Q: The target is a DUF3006 domain-containing protein from Bacillota: MHTGIIDRFENRFAIIEYKDGSTKVMKKTRLPSDAQIGDQLFFHDDHSITIDTMGTAQLKKEIDTLADDLFEE

The starting nanobody, numbered sequentially, is: QVQLVESGGGLVQAGGSLRLSCAASGSIFNIRMMGWYRQAPGKERELVAAIFLYGGTRYADSVKGRFTISRDNAKNTVYLQMNSLKPEDTAVYYCNFIKRVGFYAPPNYPNYWGKGTPVTVSS

In silico complex, binder last:
Amino acid sequence: MHTGIIDRFENRFAIIEYKDGSTKVMKKTRLPSDAQIGDQLFFHDDHSITIDTMGTAQLKKEIDTLADDLFEE
Amino acid sequence: QVQLVESGGGLVQAGGSLRLSCAASGSIFNIRMMGWYRQAPGKERELVAAIFLYGGTRYADSVKGRFTISRDNAKNTVYLQMNSLKPEDTAVYYCNFIKRVGFYAPPNYPNYWGKGTPVTVSS
């Protein structure tokens, strides 16, 4: 099982950031239909892809901390 | 080596509008924040507006309601729409991207900076 983050969408493709810092391109149709930019994903051994809701929430908190630090709030 | 390039600056009368653009000259991945700073002569550089990975935006109090930051999701391009400009907005405007290196270790946010685009607002 691998994890990654949706970096962005380009046409019919998604750019995925993996935990090792590498990026790969895949078709959007490989992803859950409700997947959004910034979602953390599980890549299962059976080739299925699901959204990691806990990991996504943790990344949102990291971003909120960055925003608060930049604006000193 | 990736460079950020600003455009859209210039001379404008008070009350006028300008739209700044910033684009990367190459690929930058793992971007967490795209933003605009400004620096007036004799003053410290200040953060004006930022847009974050999930689409949230933040603004300095001095520009709220007048400036709008936006991004192109398909490209690493960020825009600043500046309306109701005042002479106090006169500055060199700098684009800044913050990326994230890895997510196993503590957060590390290296910065990319543009060269700046001058904006002059005359009365």
């Amino acid at each position: 099982m691998h994890t990654g983050i949706i970096d962005r969408f380009e046409n019919r493709f998604a750019i995925i950031e993996y935990k090792d810092g590498s990026t790969k391109v895949m078709k959007k149709t490989r992803l859950p239909s409700d997947a959004q930019i910034g979602d953390q994903l599980f890549f299962h051994d059976d080739h299925s892809i699901t959204i990691d809701t806990m990991g996504t929430a943790q990344l949102k908190k990291e971003i909120d901390t960055l925003a608060d630090d930049l604006f000193e709030e | 080596q990736v460079q950020l390039v600003e455009s859209g600056g210039g001379l404008v009368q008070a009350g006028g509008s300008l739209r700044l653009s910033c684009a990367a000259s190459g690929s930058i991945f793992n971007i967490r924040m795209m933003g605009w700073y400004r620096q007036a002569p004799g003053k410290e550089r200040e953060l004006v507006a930022a847009i974050f990975l999930y689409g949230g935006t933040r603004y300095a109090d001095s520009v709220k309601g007048r400036f709008t930051i936006s991004r192109d999701n398909a490209k690493n391009t960020v825009y600043l729409q500046m309306n109701s400009l005042k002479p106090e907005d006169t500055a060199v405007y700098y684009c800044n991207f913050i990326k994230r290196v890895g997510f196993y270790a503590p957060p590390n946010y290296p910065n990319y900076w543009g060269k700046g685009t001058p904006v002059t607002v005359s009365s």

A: All structures and effects here come from computational prediction, with no binding measured.

Q: Which way does R32L+Y54L+Y104F shift affinity?

A: Upward, as predicted, making this mutant the incumbent, the design to beat. In CDR1, Leu32 gives up a salt bridge to target Glu17 but lies against helical Ile63 and Leu66. In CDR2, Leu54 loses a hydrogen bond to the backbone of target Gly38 and adds contact with Thr56. In CDR3, Phe104 newly engages target Gly4, Ile5, Tyr18 and Lys19. Broader nonpolar contact may outweigh the lost bonds.

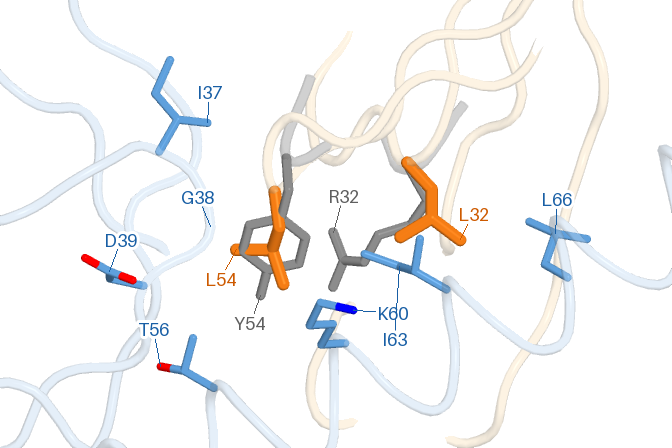
Y54L and R32L near target Gly38, Ile63 and Leu66, with old side chains gray, new ones orange and target residues blue. Dashes in these pictures mark polar contacts in a single prediction; some don't hold up in repeat predictions, and the text doesn't count them.

Q: Is binding stronger or weaker with F52G+L54F+Y109R?

A: Weaker, the model says. Phe54 keeps leucine's neighbors, and Arg109 turns a hydrogen bond with target Glu62 into a salt bridge. The likeliest cost is Gly52, which removes a CDR2 ring covering the target helix at Ile63, Ala67 and Leu70.

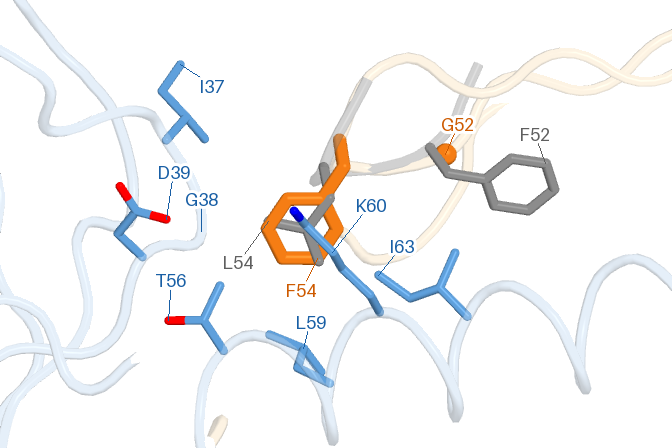
L54F and F52G near target Gly38, Leu59 and Ile63.

Q: How would A50G+R58E+G102W fare against the incumbent?

A: Likely worse. Trp102 reaches target Glu17 and Gly21, but Gly50 nearly loses Phe71. Binder Glu58 forfeits arginine's salt bridge to target Asp68 and brings negative charge to an acidic helix, probably a poor match.

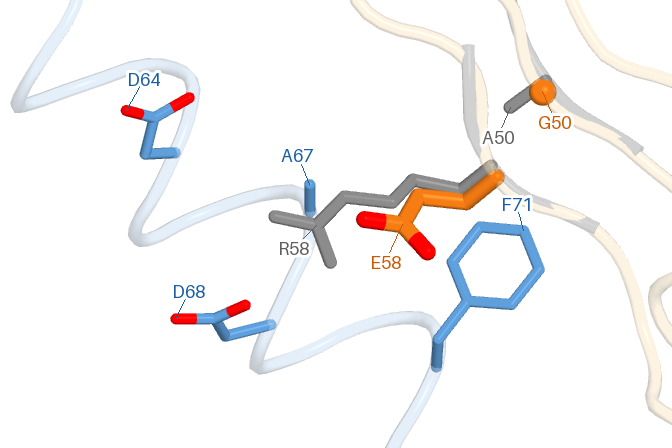
R58E and A50G near target Asp68 and Phe71.

Q: True or false: L32V+L54F+Y109Q binds about as well as the incumbent?

A: False; predicted binding is worse. The shorter Val32 keeps target Ile63 but misses Leu66, and Gln109 drops the hydrogen bond to Glu62. Phe54 preserves its contacts, so suspicion falls on the other two.

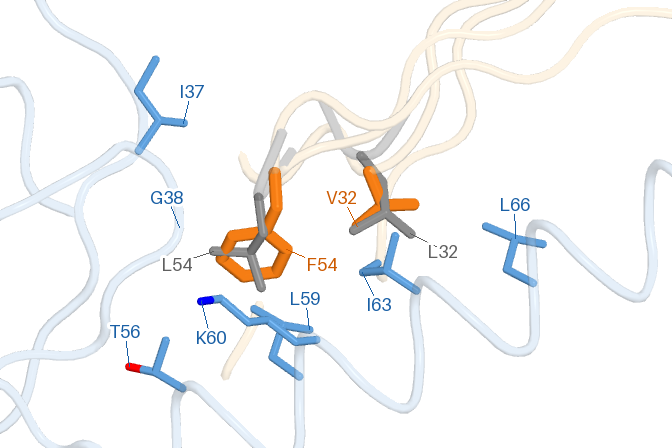
L54F and L32V near target Leu59, Ile63 and Leu66.

Q: Where does N30Y+F52I+R58W move affinity?

A: Sharply downward, in the prediction. The mutant cannot be placed reliably, so its contacts are unknown. It replaces Asn30, which hydrogen bonds to target Asp7 and Glu17, along with Phe52 and Arg58, which both grip the helix.

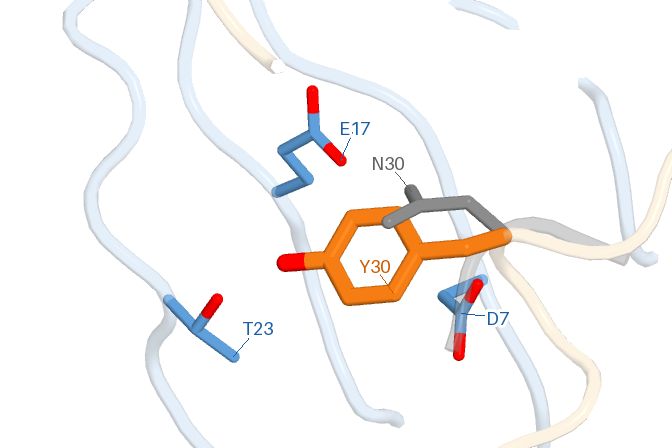
N30Y laid onto the earlier design's pose, near target Asp7, Glu17 and Thr23.

Q: Stronger or weaker with F29N?

A: Predicted stronger, and it becomes the incumbent. Phe29 in CDR1 rested against target Arg8; Asn29 only grazes Asp7 and Arg8, while binder Ile28 takes up contact with Arg8. A small polar residue may suit this charged strand, though the contacts do not clearly explain the gain.

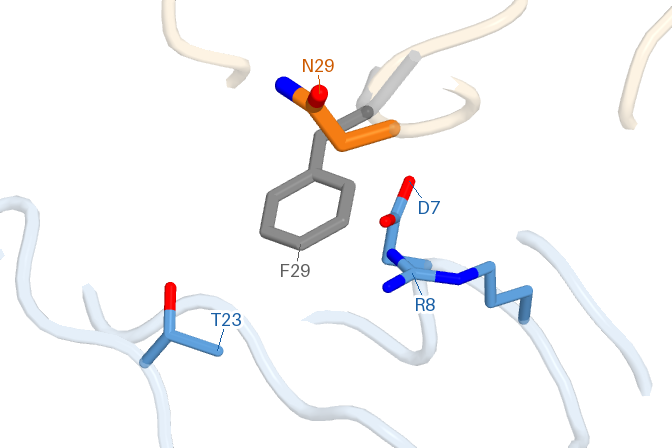
F29N near target Asp7, Arg8 and Thr23.

Q: How would a binder carrying L54F+G56D+F103Y compare?

A: Likely better, and all three carry forward. Tyr103 in CDR3 keeps phenylalanine's contacts with target Ile5 and Glu17 and adds a hydrogen bond to Asp7, a plausible source of the gain. Phe54 occupies leucine's site among target Gly38, Thr56, Leu59, Lys60 and Ile63. Binder Asp56 lands near the like-charged target Asp64, so it may merely be tolerated.

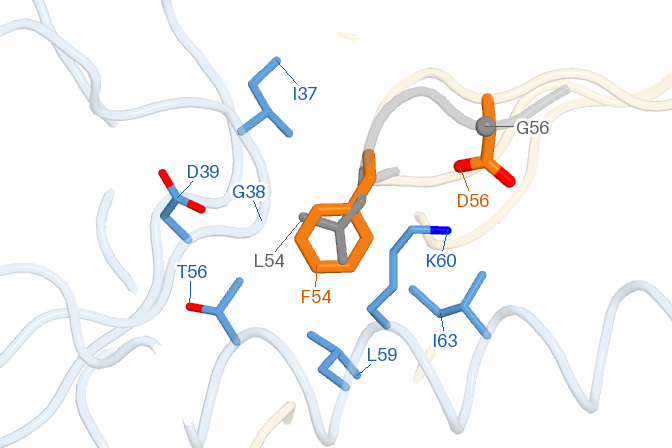
L54F and G56D near target Gly38, Lys60 and Ile63.

Q: N29D+F54Y+Y103L matches the incumbent: true or false?

A: False; it is modelled as far worse. In the incumbent, Asn29 now hydrogen bonds to target Arg8. Asp29 loses that bond, and Leu103 cannot make tyrosine's bond to Asp7. Tyr54 regains the bond to target Gly38's backbone, apparently without compensating.

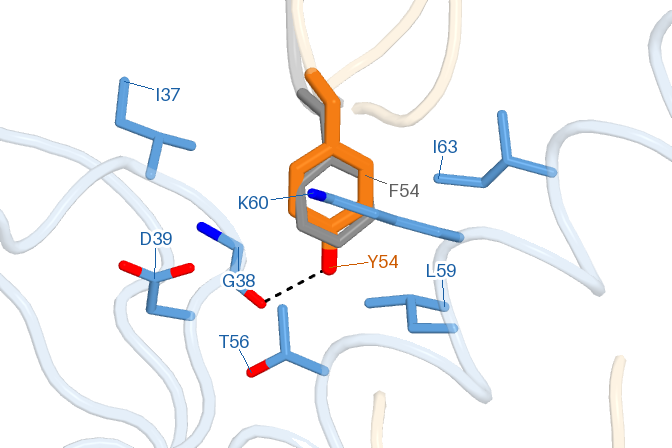
F54Y near target Gly38, Leu59 and Ile63.

Q: In which direction does R100H+P107F+Y109M push affinity?

A: Far downward, by prediction. These CDR3 mutations remove Arg100's salt bridge and Tyr109's hydrogen bond to target Glu62. Met109 touches Leu66 instead, while His100 and Phe107 find no lasting partner. Leaving that carboxylate unpaired probably hurts, and the incumbent's framework Lys75 also loses its bonds to target Asp7.

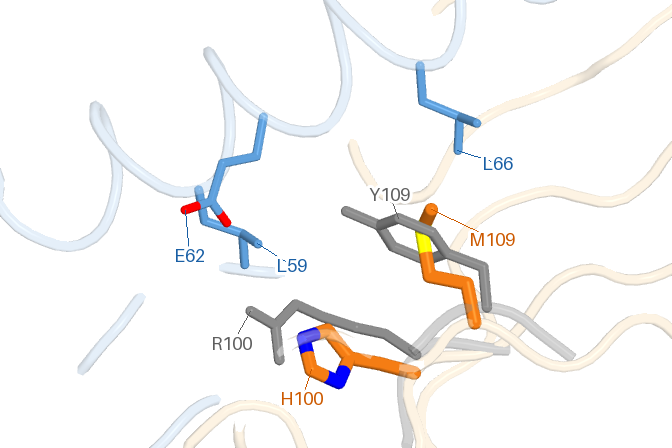
Y109M and R100H near target Leu59, Glu62 and Leu66.

Q: Does I28Q+R100A+F104I bind more strongly or more weakly?

A: Much more weakly, the model suggests. Gln28 lets go of target Arg8, Ala100 cannot pair with Glu62, and Ile104 leaves the patch from Thr3 to Ile5, plus Tyr18 and Lys19, that phenylalanine covered. Any of these could matter.

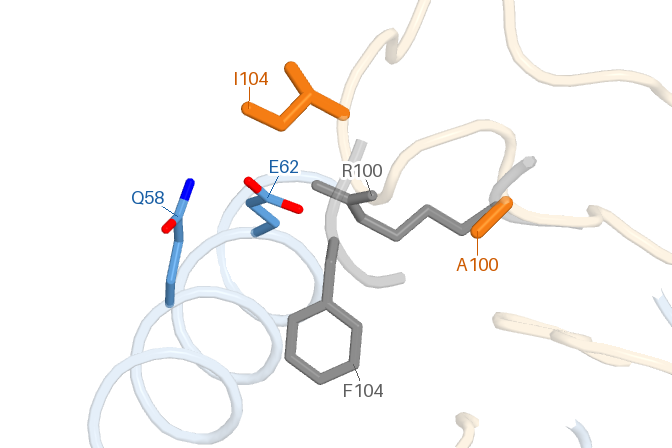
F104I and R100A near target Gln58 and Glu62, with the old binder laid onto the new pose.

Q: Where would L32M+R58M+F104L stand against the incumbent?

A: Likely far behind. Met32 still meets target Ile63, but neutral Met58 loses Ala67 and the Asp68 salt bridge, and Leu104 retains only Lys19. Hydrophobicity alone seems insufficient at 104, where a flat ring covers more of the strands.

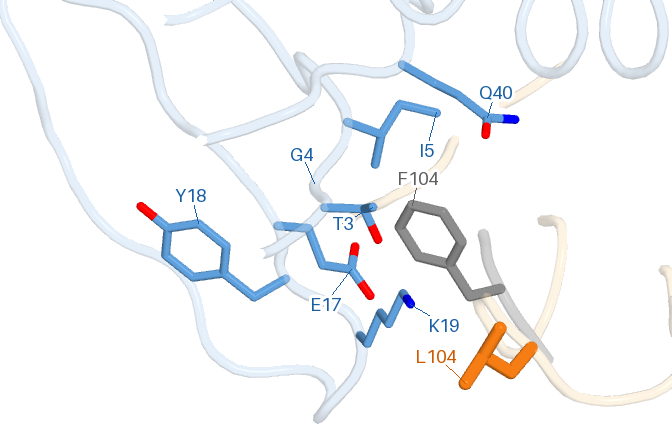
F104L near target Ile5, Tyr18 and Lys19.

Q: Is it true that N29S+D56T+Y103L binds about like the incumbent?

A: No; computed binding is far worse. Binder Thr56 removes the like charge near target Asp64, but Ser29 loses the hydrogen bond to Arg8, and Leu103 keeps only Ile5, shedding Asp7 and Glu17. The lost strand bonds probably outweigh any electrostatic relief.

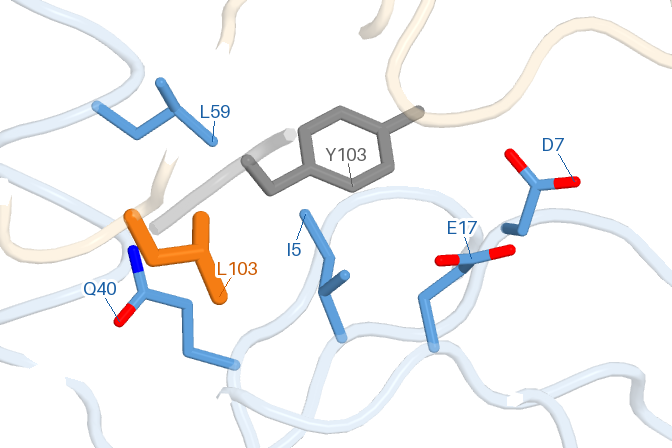
Y103L near target Ile5, Asp7 and Glu17.

Q: Does R58K+R100Y+G102A raise or lower affinity?

A: It is predicted to lower it greatly. Lys58 preserves arginine's contacts, including the salt bridge to target Asp68, and Ala102 gives up only a glancing touch on Glu17. That points toward Tyr100, which trades the Glu62 salt bridge for contact with target Leu59.

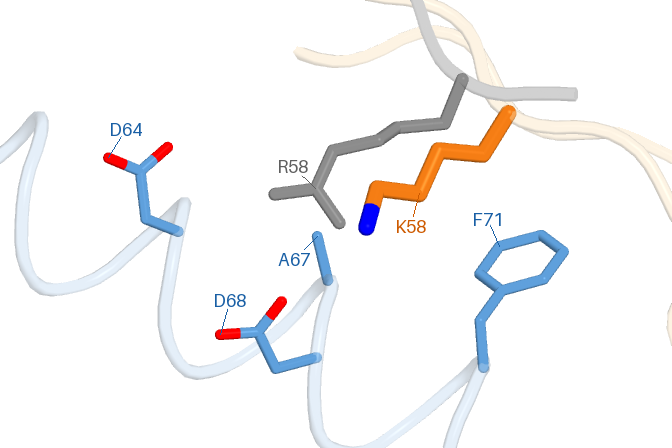
R58K near target Ala67, Asp68 and Phe71.

Q: Pick the word for I28E+F54E+R58Y: stronger or weaker?

A: Weaker, by a wide predicted margin. Glu54 abandons the ring's largely nonpolar site and sits near target Asp64, where repulsion is likely. Glu28 only brushes target Arg8 despite their opposite charges, and Tyr58 keeps Ala67 and Phe71 but loses the Asp68 salt bridge.

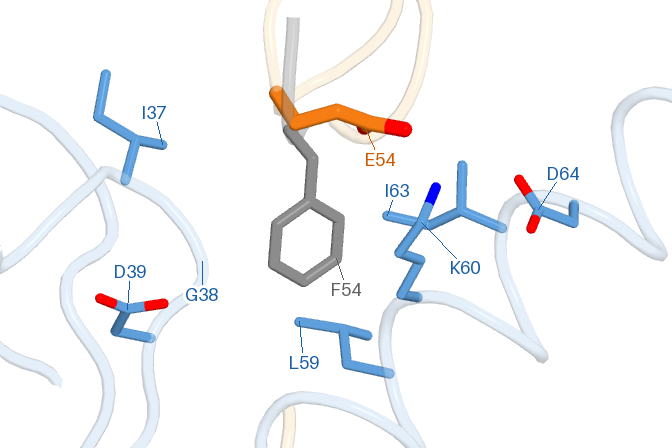
F54E near target Leu59, Ile63 and Asp64.

Q: How would P107V fare?

A: Likely on par, so the incumbent stays. Proline and valine both merely skim target Glu62, suggesting that this CDR3 position contributes little directly.

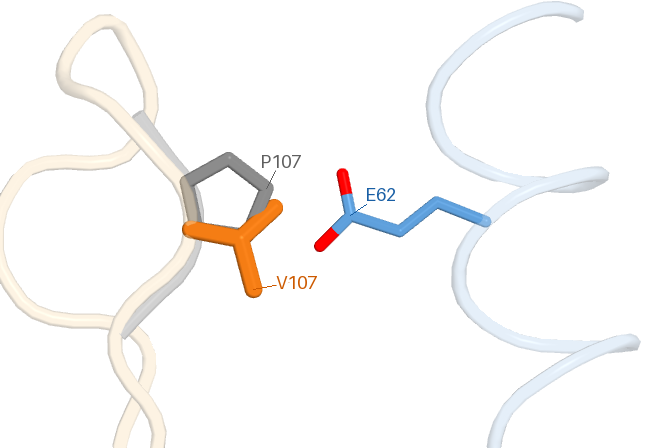
P107V near target Glu62.

Q: True or false: N29T+F54D+F104R equals the incumbent?

A: False; it is expected to bind far worse. Thr29 hydrogen bonds to target Glu17 instead of Arg8. Asp54 gains a salt bridge to target Lys60, but loses Gly38, Thr56 and Leu59 and approaches Asp64. Arg104 has no stable partner. Charges appear to be poor substitutes for these two rings.

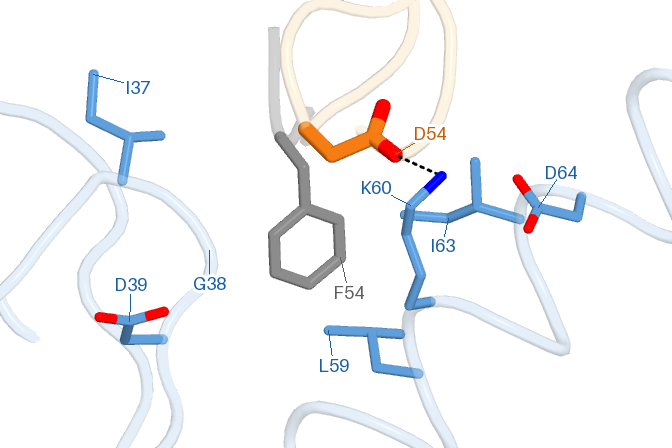
F54D near target Lys60, Ile63 and Asp64.

Q: Which way does affinity go with R58K+Y103L+Y109R?

A: Steeply down, in the model. Lys58 keeps the salt bridge to target Asp68, Arg109 forms one with Glu62, and binder Asp56 gains one with Lys60. Yet Leu103 again loses target Asp7 and Glu17, which makes it the main suspect.

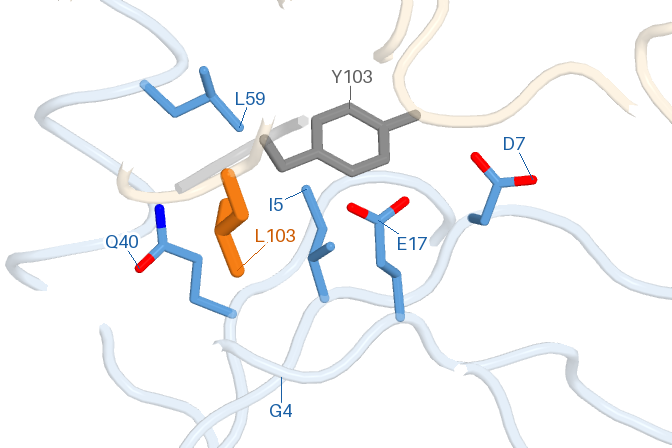
Y103L near target Ile5, Asp7 and Glu17.

Q: Is N29Y+Y103H+Y109D a stronger or weaker binder?

A: Predicted much weaker. Tyr29 spreads over target Asp7, Arg8, Ile15 and Thr23 but lacks asparagine's hydrogen bond. His103 touches only target Lys19, and Asp109 loses Glu62, whose charge it shares. Wider contact at 29 apparently cannot offset the missing bonds.

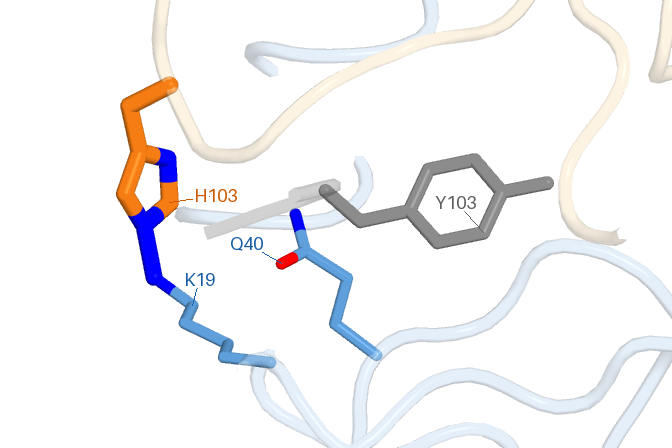
Y103H near target Lys19 and Gln40, with the old binder laid onto the new pose.

Q: How would F54W do against the incumbent?

A: Likely worse. Trp54 adds a hydrogen bond to target Ile37's backbone but loses Thr56. Elsewhere, binder Asn29 releases Arg8 and Lys75 releases Asp7, so the larger ring may nudge the nanobody out of position.

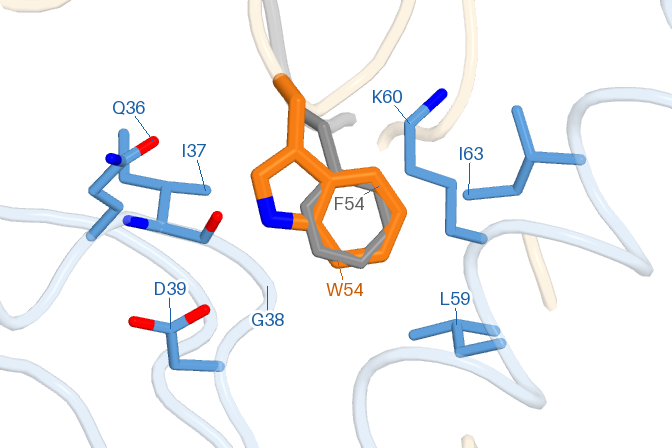
F54W near target Ile37, Gly38 and Ile63.

Q: Which design comes out best?

A: The incumbent carrying F29N+R32L+Y54F+G56D+F103Y+Y104F, predicted to bind far better than the start, with a confidently modelled interface: QVQLVESGGGLVQAGGSLRLSCAASGSINNILMMGWYRQAPGKERELVAAIFLFGDTRYADSVKGRFTISRDNAKNTVYLQMNSLKPEDTAVYYCNFIKRVGYFAPPNYPNYWGKGTPVTVSS

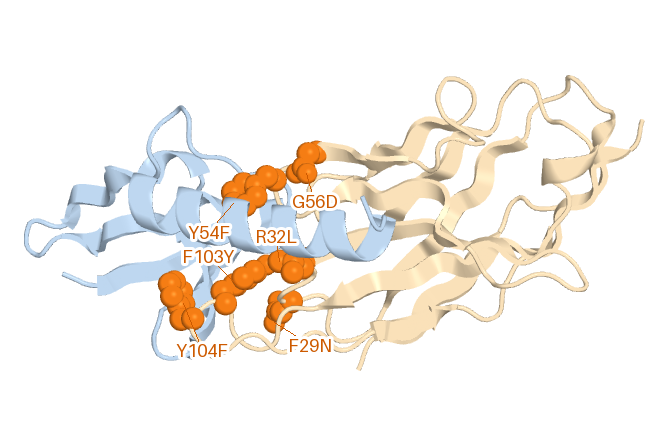
The final complex, with target pale blue, binder pale orange and side chains that differ from the start as orange spheres.

Q: What does this target want from a binder?

A: Along the target's helix, the predictions favor nonpolar side chains: Leu32, Phe52 and Phe54 around Ile63, with Leu47, Ala50 and Ile98 covering Leu70 and Phe71. The helix's acids call for positive charges or donors, with binder Arg58 at Asp68, and Arg100 and Tyr109 at Glu62.

On the strands, they favor binder Asn29, Asn30, Lys75 and Tyr103 bonding to target Asp7, Arg8 and Glu17, with Phe104 spread over Ile5, Tyr18 and Lys19.

They disfavor acids or tryptophan at binder position 54, losing the rings at 52, 103 or 104, and removing the positive charge at 58 or 100. Only F29N, P107V and F54W are tested alone, so the other preferences are inferred from contacts and combined mutations.